# Variants of a minibinder against bacterial 2-iminobutanoate/2-iminopropanoate deaminase

Target sequence: MSEKQVIGEPLVIDGRRLSLSRAVRAGDFVYLTGQVPMQDGAVMTKGAIEDQTRVVLDDITATLAVAGCTRDDVVKAMVWLTDRSDFPGFDLVYGEYFPNDPPARSAVVTDLLVDVRVEVEVVAYKPLARA

Starting binder sequence: SFKEEVVSEYAAEFDKAKTSDGRERALKRLGGRYYDFVIANIEGDHVKLLAKQLREASEKIAAAELGSEAYKYFSAETKVVALALWVVKQKLRQ

In silico complex, binder last:
Amino acid sequence: MSEKQVIGEPLVIDGRRLSLSRAVRAGDFVYLTGQVPMQDGAVMTKGAIEDQTRVVLDDITATLAVAGCTRDDVVKAMVWLTDRSDFPGFDLVYGEYFPNDPPARSAVVTDLLVDVRVEVEVVAYKPLARA
Amino acid sequence: SFKEEVVSEYAAEFDKAKTSDGRERALKRLGGRYYDFVIANIEGDHVKLLAKQLREASEKIAAAELGSEAYKYFSAETKVVALALWVVKQKLRQ
Repeated sequence: MSEKQVIGEPLVIDGRRLSLSRAVRAGDFVYLTGQVPMQDGAVMTKGAIEDQTRVVLDDITATLAVAGCTRDDVVKAMVWLTDRSDFPGFDLVYGEYFPNDPPARSAVVTDLLVDVRVEVEVVAYKPLARA
Repeated sequence: SFKEEVVSEYAAEFDKAKTSDGRERALKRLGGRYYDFVIANIEGDHVKLLAKQLREASEKIAAAELGSEAYKYFSAETKVVALALWVVKQKLRQ
């Protein structure tokens, strides 16, 4: 029987606990929340796409580490951009974070629920040691 | 400078474009012109040059007031420079 393991502390913004987990492990897979650019506990609405992408991927890297994973364990990335003209800048930074054997990736243009240029969600594969 | 002319033109085209598709087409055209200029006229390590320009433009965006003309100009500059850098790196991979 596999159990769902919530990873990380609950997100609380303005005294409200949000209805999401930072990451969830189910068996050998770790599913991370969609990450938007955040700075000092608030949505980062300014900045070039490169700055926003770096902030997002740094936060994802930190969450992976709490789950016992590295970026090399990432097998799938989903990318949401708000404008096609941001793809080159996004891809430059993304390539710095996933230079070798990059994860499977989907990238689309869409509206987002907050005023940012990018959101990224990843899934990691990290088998647990078995006796 | 040639960069300033291309960036100003892209900022205007960005404001005029009604779609993300239109903004991308303008970027490919104008960012491509800047790429061609850099390759033809500037000696040295193009990756290093363009990466430095990109970092400097991003810093100016961070210092600018959201919605100001400076914010719009430097935002356009990052896109033009990023496209040029992206093209240089893609060609190096081949």

All structures and binding outcomes described here were predicted by a model, and none was measured experimentally.

## 1. Ser20 to Ile

The first candidate changed Ser20 to Ile in the binder's second helix, and predicted affinity fell sharply. The serine had rested against target Asp83 and Arg84, hydrogen bonding to the Arg84 backbone. With isoleucine the model could not place the binder reliably, perhaps because a branched side chain needs more room than this site offers.

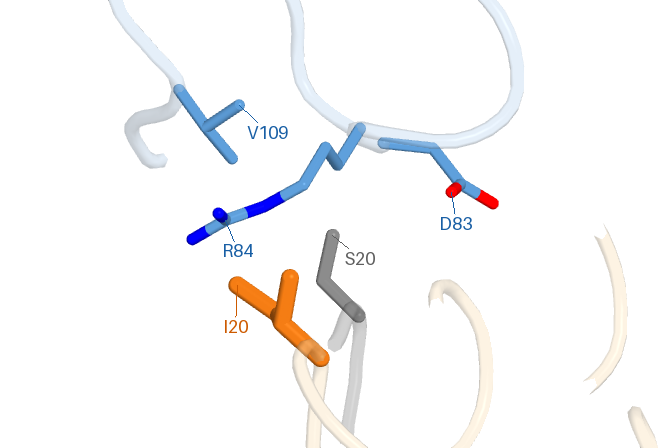
Ser20 to Ile near target Asp83, Arg84 and Val109, with the old side chain gray, the new one orange and target residues blue. In every panel, a dashed line is a polar contact in that particular model; the text goes by what most predictions agree on, which may be fewer bonds.

## 2. Leu83 to Tyr

Changing Leu83 to Tyr in the binder's fourth helix was expected to help, and this candidate became the parent sequence. Both residues lay against target Pro88, so the contacts alone did not explain the gain. Aromatic rings often sit well against proline, which may have favored tyrosine.

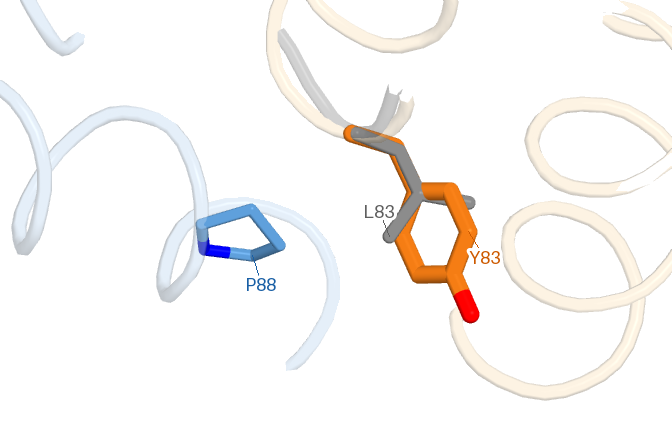
Leu83 to Tyr beside target Pro88.

## 3. Arg23 to Val

With Arg23 to Val in the second helix, the binder was much less likely to bind, by the model. Arginine had lain along target Asp83 and formed a salt bridge with it. Valine has neither the reach nor the charge to do that, a plausible reason why its complex was uncertain.

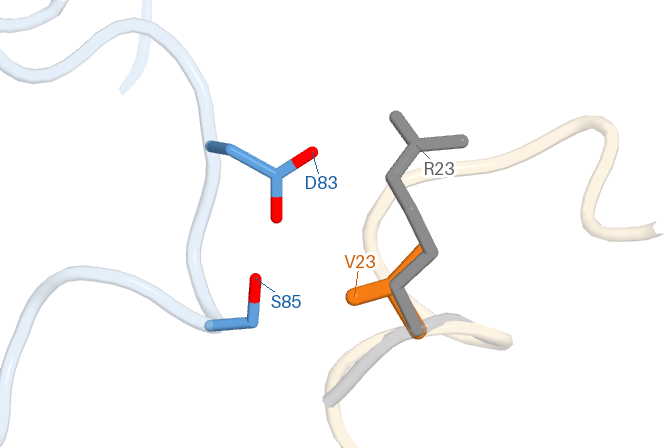
Arg23 to Val, overlaid on the parent's pose, with target Asp83 and Ser85.

## 4. Glu65 to Lys

Predicted affinity fell with Glu65 to Lys, in the loop between the binder's third and fourth helices. Either side chain only grazed target Lys46, so no specific contact accounted for the loss. Turning a negative charge positive near that lysine may have cost some longer-range attraction.

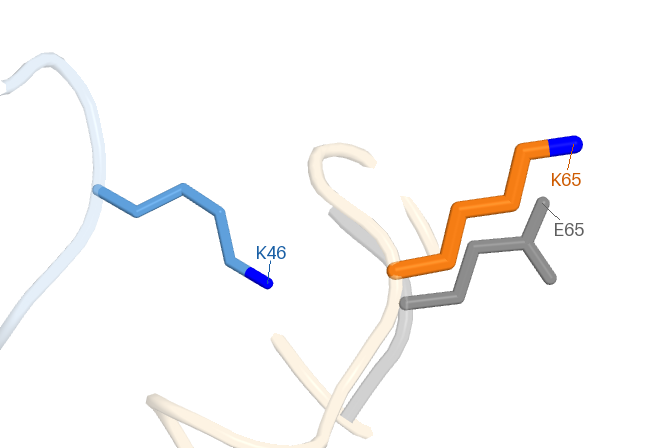
Glu65 to Lys near target Lys46.

## 5. Tyr71 to Phe

The replacement Tyr71 to Phe, in the fourth helix, was expected to hurt badly. The tyrosine leaned on target Lys46 and, in the starting design, had also hydrogen bonded to the backbone of target Gly47. Phenylalanine keeps the ring, yet gave no dependable binding mode. That pointed to the hydroxyl, although its hydrogen bond was not evident in the immediate parent.

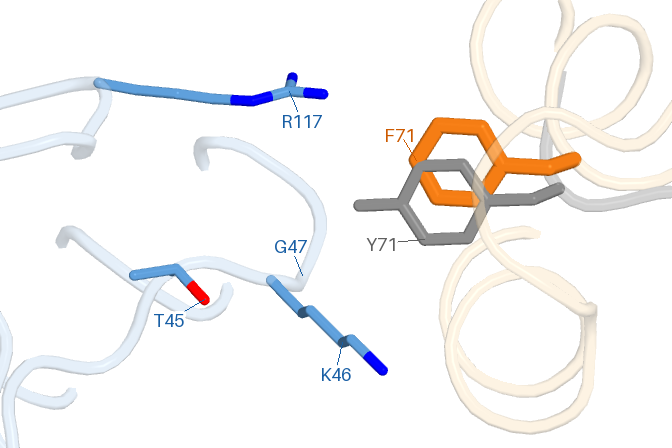
Tyr71 to Phe with target Thr45, Lys46, Gly47 and Arg117.

## 6. Val47 to Ala

Shortening Val47 to Ala in the binder's third helix lowered predicted affinity steeply. The valine had no persistent contact with the target, so the interface did not explain why the docking became doubtful. It may have supported the binder's own fold.

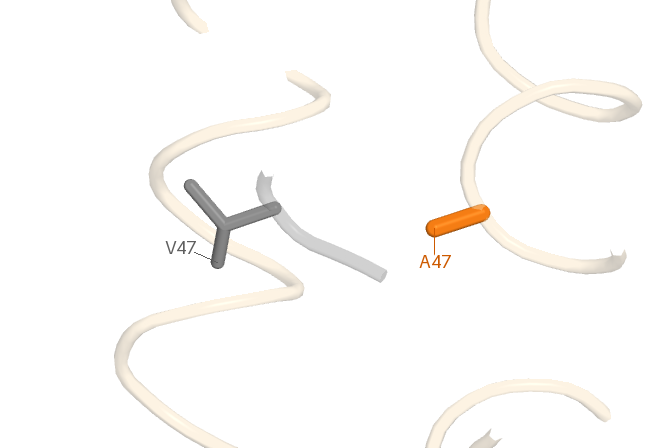
Val47 to Ala, overlaid on the parent's pose, with no target residue near enough to draw.

## 7. Thr78 to Arg

The candidate carrying Thr78 to Arg in the fourth helix was far less likely to bind, according to the model. Threonine had sat against target Ala48, whereas arginine left the binder without a convincing placement. A long, charged side chain was probably hard to accommodate there.

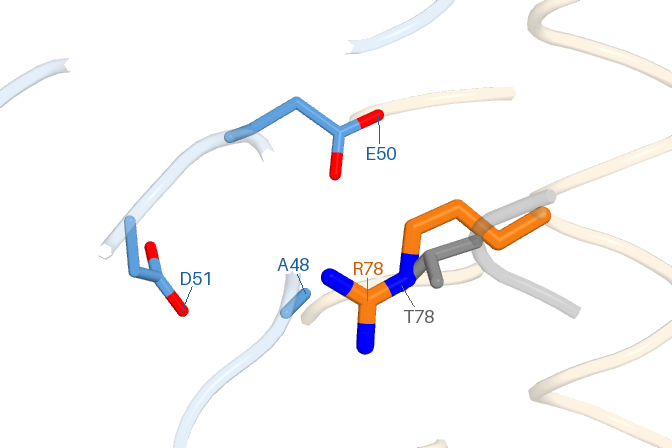
Thr78 to Arg with target Ala48, Glu50 and Asp51.

## 8. Tyr10 to Asp

In the first helix, Tyr10 to Asp caused a large fall in predicted affinity. The tyrosine only brushed target Ser85, too little to explain why the model lost confidence in the complex. Exchanging a large ring for a small acid may have disturbed packing between the binder's helices.

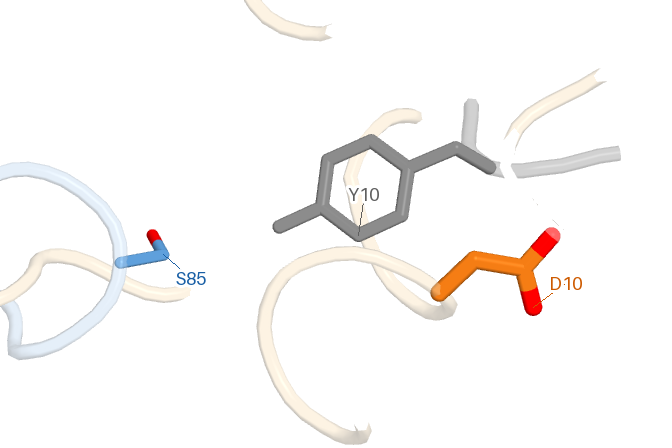
Tyr10 to Asp, overlaid on the parent's pose, with target Ser85.

## 9. Ser20 to Tyr

Back in the second helix, Ser20 to Tyr was expected to hurt severely. Serine's close fit against target Asp83 and the backbone of target Arg84 gave way to an uncertain arrangement. Tyrosine retains a hydroxyl but failed as isoleucine had, suggesting that bulk was the shared problem.

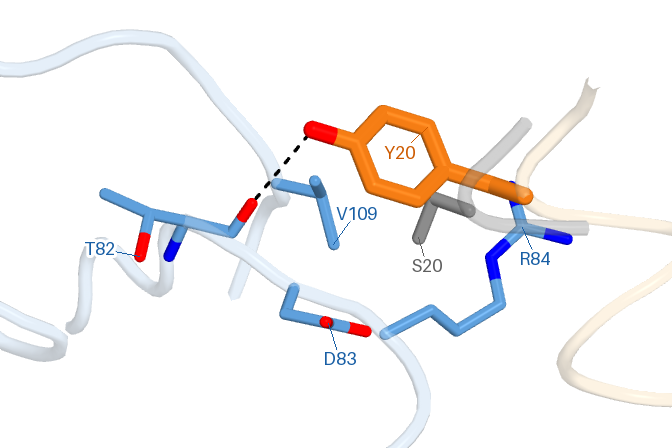
Ser20 to Tyr with target Thr82, Asp83, Arg84 and Val109.

## 10. Lys79 to Tyr

Predicted affinity dropped steeply with Lys79 to Tyr in the fourth helix. The lysine had made a hydrogen bond to target Ser85 and a salt bridge to target Asp86, despite lying near the like charge of target Arg117. Tyrosine yielded no reliable complex, so those polar contacts seemed to outweigh any repulsion.

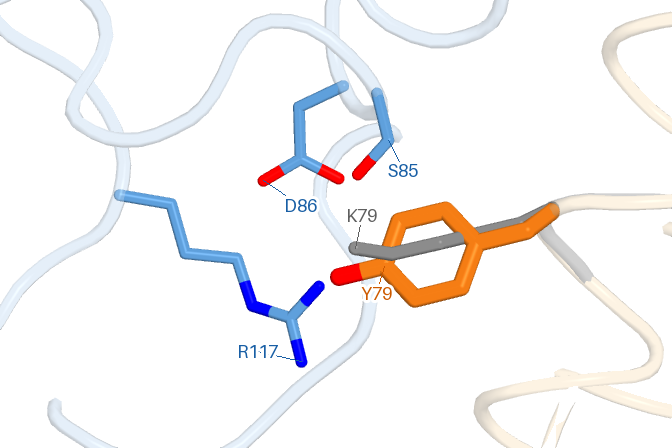
Lys79 to Tyr, overlaid on the parent's pose, with target Ser85, Asp86 and Arg117.

## 11. Arg23 to Gln

By the model, Arg23 to Gln in the second helix made binding much less likely. Glutamine scarcely reached target Asp83, and binder Ser20 lost its contacts with target Asp83 and Arg84. Binder Phe14 now touched target Asp83, while binder Lys79 formed a salt bridge with that aspartate and settled against target Ser85. These gains did not compensate. Taken with the valine result, this suggested that the arginine's salt bridge held the second helix in position.

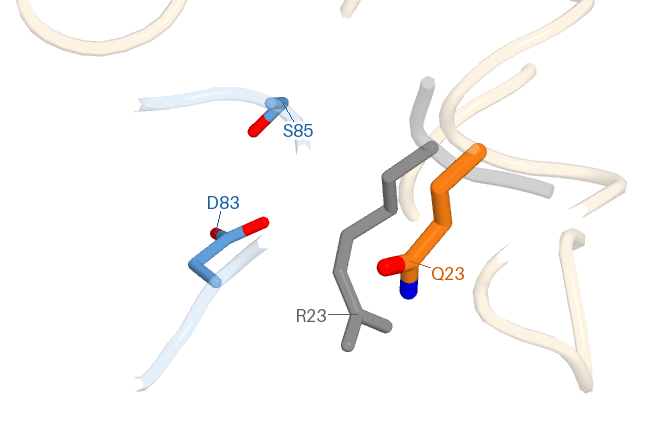
Arg23 to Gln with target Asp83 and Ser85.

## 12. Leu27 to Arg

One turn along the same helix, Leu27 to Arg was expected to hurt greatly. Leucine had rested on target Ser85, and with arginine the model found no convincing way to dock the binder. Either the added length or the charge could have been responsible.

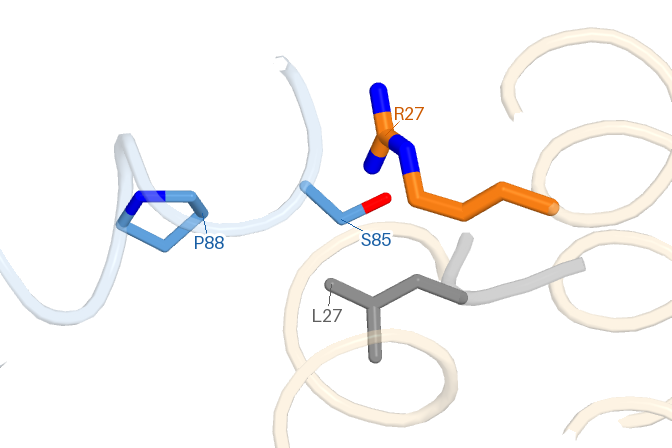
Leu27 to Arg with target Ser85 and Pro88.

## 13. Leu27 to Glu

With Leu27 to Glu, predicted affinity fell sharply. The complex in which leucine met target Ser85 again became uncertain. Since both signs of charge had fared poorly, the cost of partly burying a charged group was a reasonable explanation.

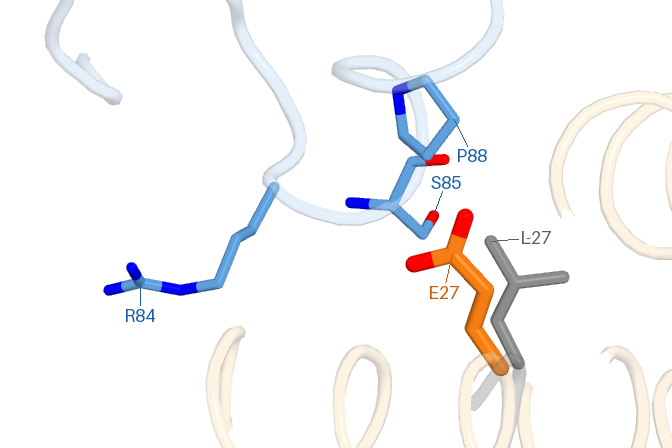
Leu27 to Glu with target Arg84, Ser85 and Pro88.

## 14. Leu27 to Gln

With Leu27 to Gln, predicted affinity rose sharply, and the replacement joined Tyr83 in the parent sequence. Glutamine kept the contact with target Ser85, added a hydrogen bond to its backbone and reached target Pro88. Elsewhere, binder Thr78 lost its contact with target Ala48.

Glutamine is nearly the same shape as glutamate, but it is neutral and can donate a hydrogen bond. The site therefore seemed to reward an uncharged partner for the target's backbone, a role that leucine's hydrocarbon side chain cannot fill.

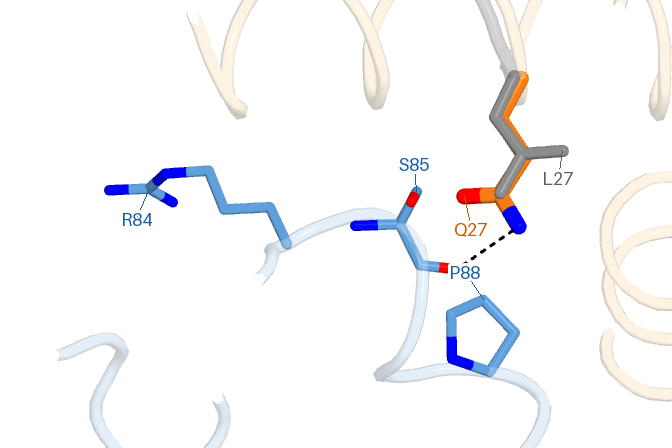
Leu27 to Gln with target Arg84, Ser85 and Pro88.

## 15. Leu54 to Ile

In the third helix, Leu54 to Ile left predicted affinity about the same, and the parent sequence kept leucine. Both isomers lay against target Glu50, a contact apparently indifferent to where the side chain branched.

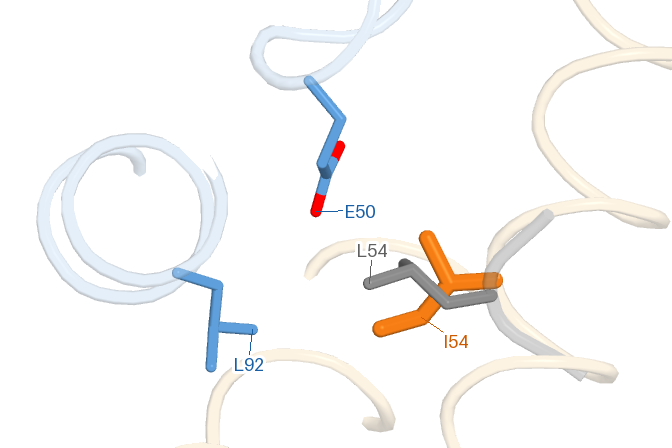
Leu54 to Ile with target Glu50 and Leu92.

## 16. Ser20 to Arg

The candidate with Ser20 to Arg in the second helix was far less likely to bind, by the model. Arginine reached target Val109 but gave up serine's contacts with target Asp83 and Arg84. Aliphatic, aromatic and charged replacements had now all fared badly here, supporting the idea that the position needed a small residue.

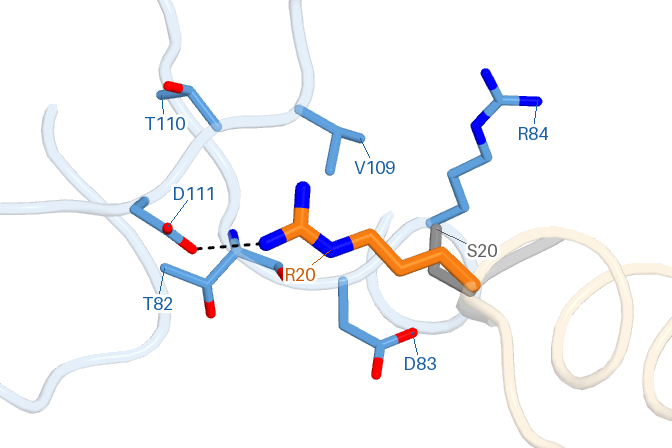
Ser20 to Arg with target Thr82, Asp83, Arg84, Val109, Thr110 and Asp111.

## 17. Tyr83 to Asn

Changing Tyr83 to Asn in the binder's fourth helix was expected to hurt badly. In this parent the tyrosine only skimmed target Pro88, so that contact hardly explained why the binder's placement became unreliable. Leucine and tyrosine are both larger, more hydrophobic and better suited to a helix than asparagine, and may have stabilized the binder itself.

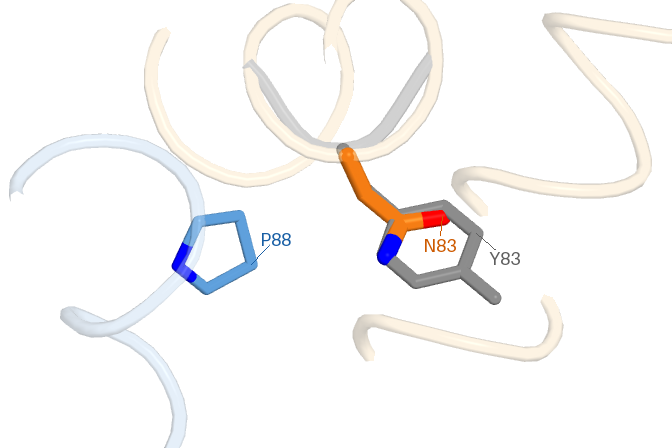
Tyr83 to Asn, overlaid on the parent's pose, with target Pro88.

## 18. Ser75 to Asp

Also in the fourth helix, Ser75 to Asp raised predicted affinity and was carried into the parent sequence. Serine had made only glancing contact with target Arg117, whereas aspartate formed a salt bridge with it. The new negative charge may also have eased the repulsion between that arginine and binder Lys79.

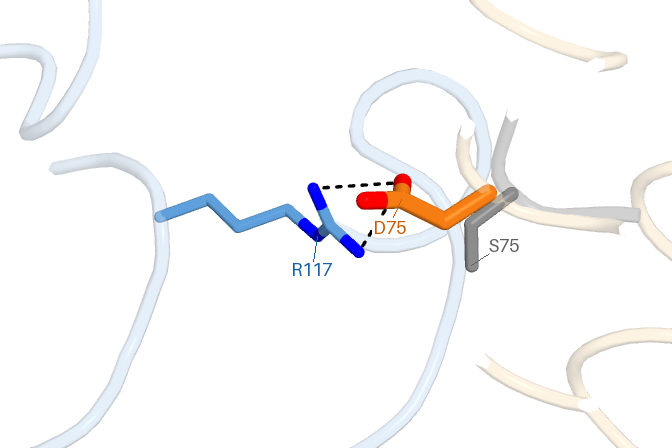
Ser75 to Asp beside target Arg117.

## 19. Ala64 to Glu

In the loop after the third helix, Ala64 to Glu was expected to make little difference, and it was not kept. Both residues hydrogen bonded to target Lys46 through the binder's backbone, which probably explained why the side chain mattered so little.

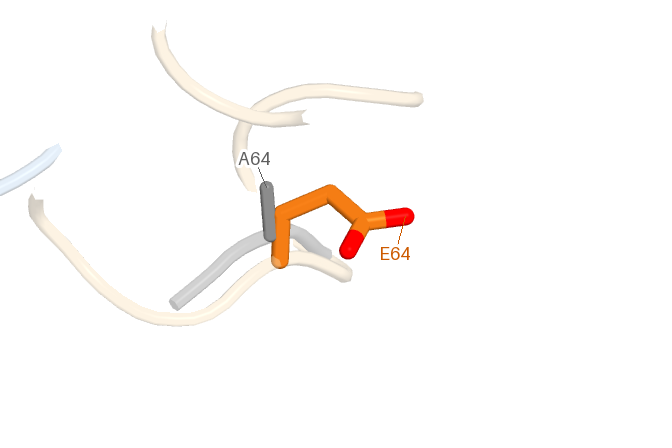
Ala64 to Glu, with no target residue near enough to draw.

## The best design and what the target favors

The best design combined Leu27 to Gln, Ser75 to Asp and Leu83 to Tyr. By the model, it was far more likely to bind than the starting design, and its interface was predicted with confidence.

Final binder sequence: SFKEEVVSEYAAEFDKAKTSDGRERAQKRLGGRYYDFVIANIEGDHVKLLAKQLREASEKIAAAELGSEAYKYFDAETKVVAYALWVVKQKLRQ

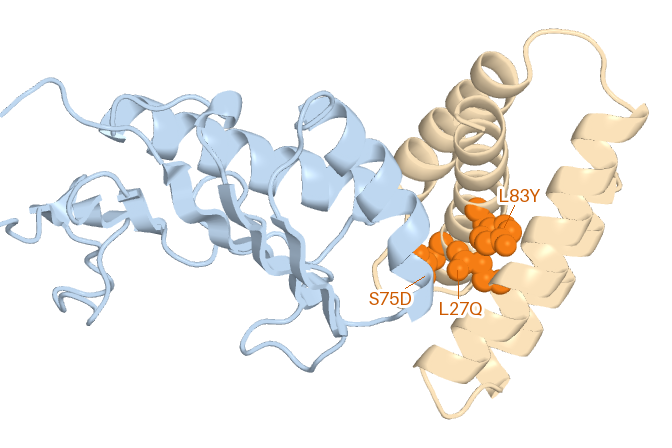
The whole final complex, with the target pale blue, the binder pale orange and side chains that differ from the start as orange spheres.

The predictions favored a binder whose second and fourth helices gripped the target from Asp83 to Leu92. On the second helix, that meant a small residue at position 20, an arginine at 23 to pair with target Asp83, and a neutral amide at 27 to bond to the backbone of target Ser85. On the fourth, it meant tyrosine with its hydroxyl at 71, beside target Lys46 and Gly47, an acid at 75 for target Arg117, and lysine at 79 for target Ser85 and Asp86. Tyrosine was preferred at binder position 83, though its role may have been indirect.

Other contacts persisted but were never varied. Binder Trp86 lay against target Phe87, Pro88, Asp91 and Leu92, binder Glu24 paired with target Arg84, and binder Ile61 covered target Gly47 and Ala48. The single replacements tried at binder positions 54 and 64 were tolerated.

In the binder, the predictions argued against bulk at 20, charge at 27, arginine at 78, lysine at 65 and loss of the positive charge at 23 or 79. They also disfavored shrinking Tyr10, Val47 or Tyr83, even where those residues hardly met the target.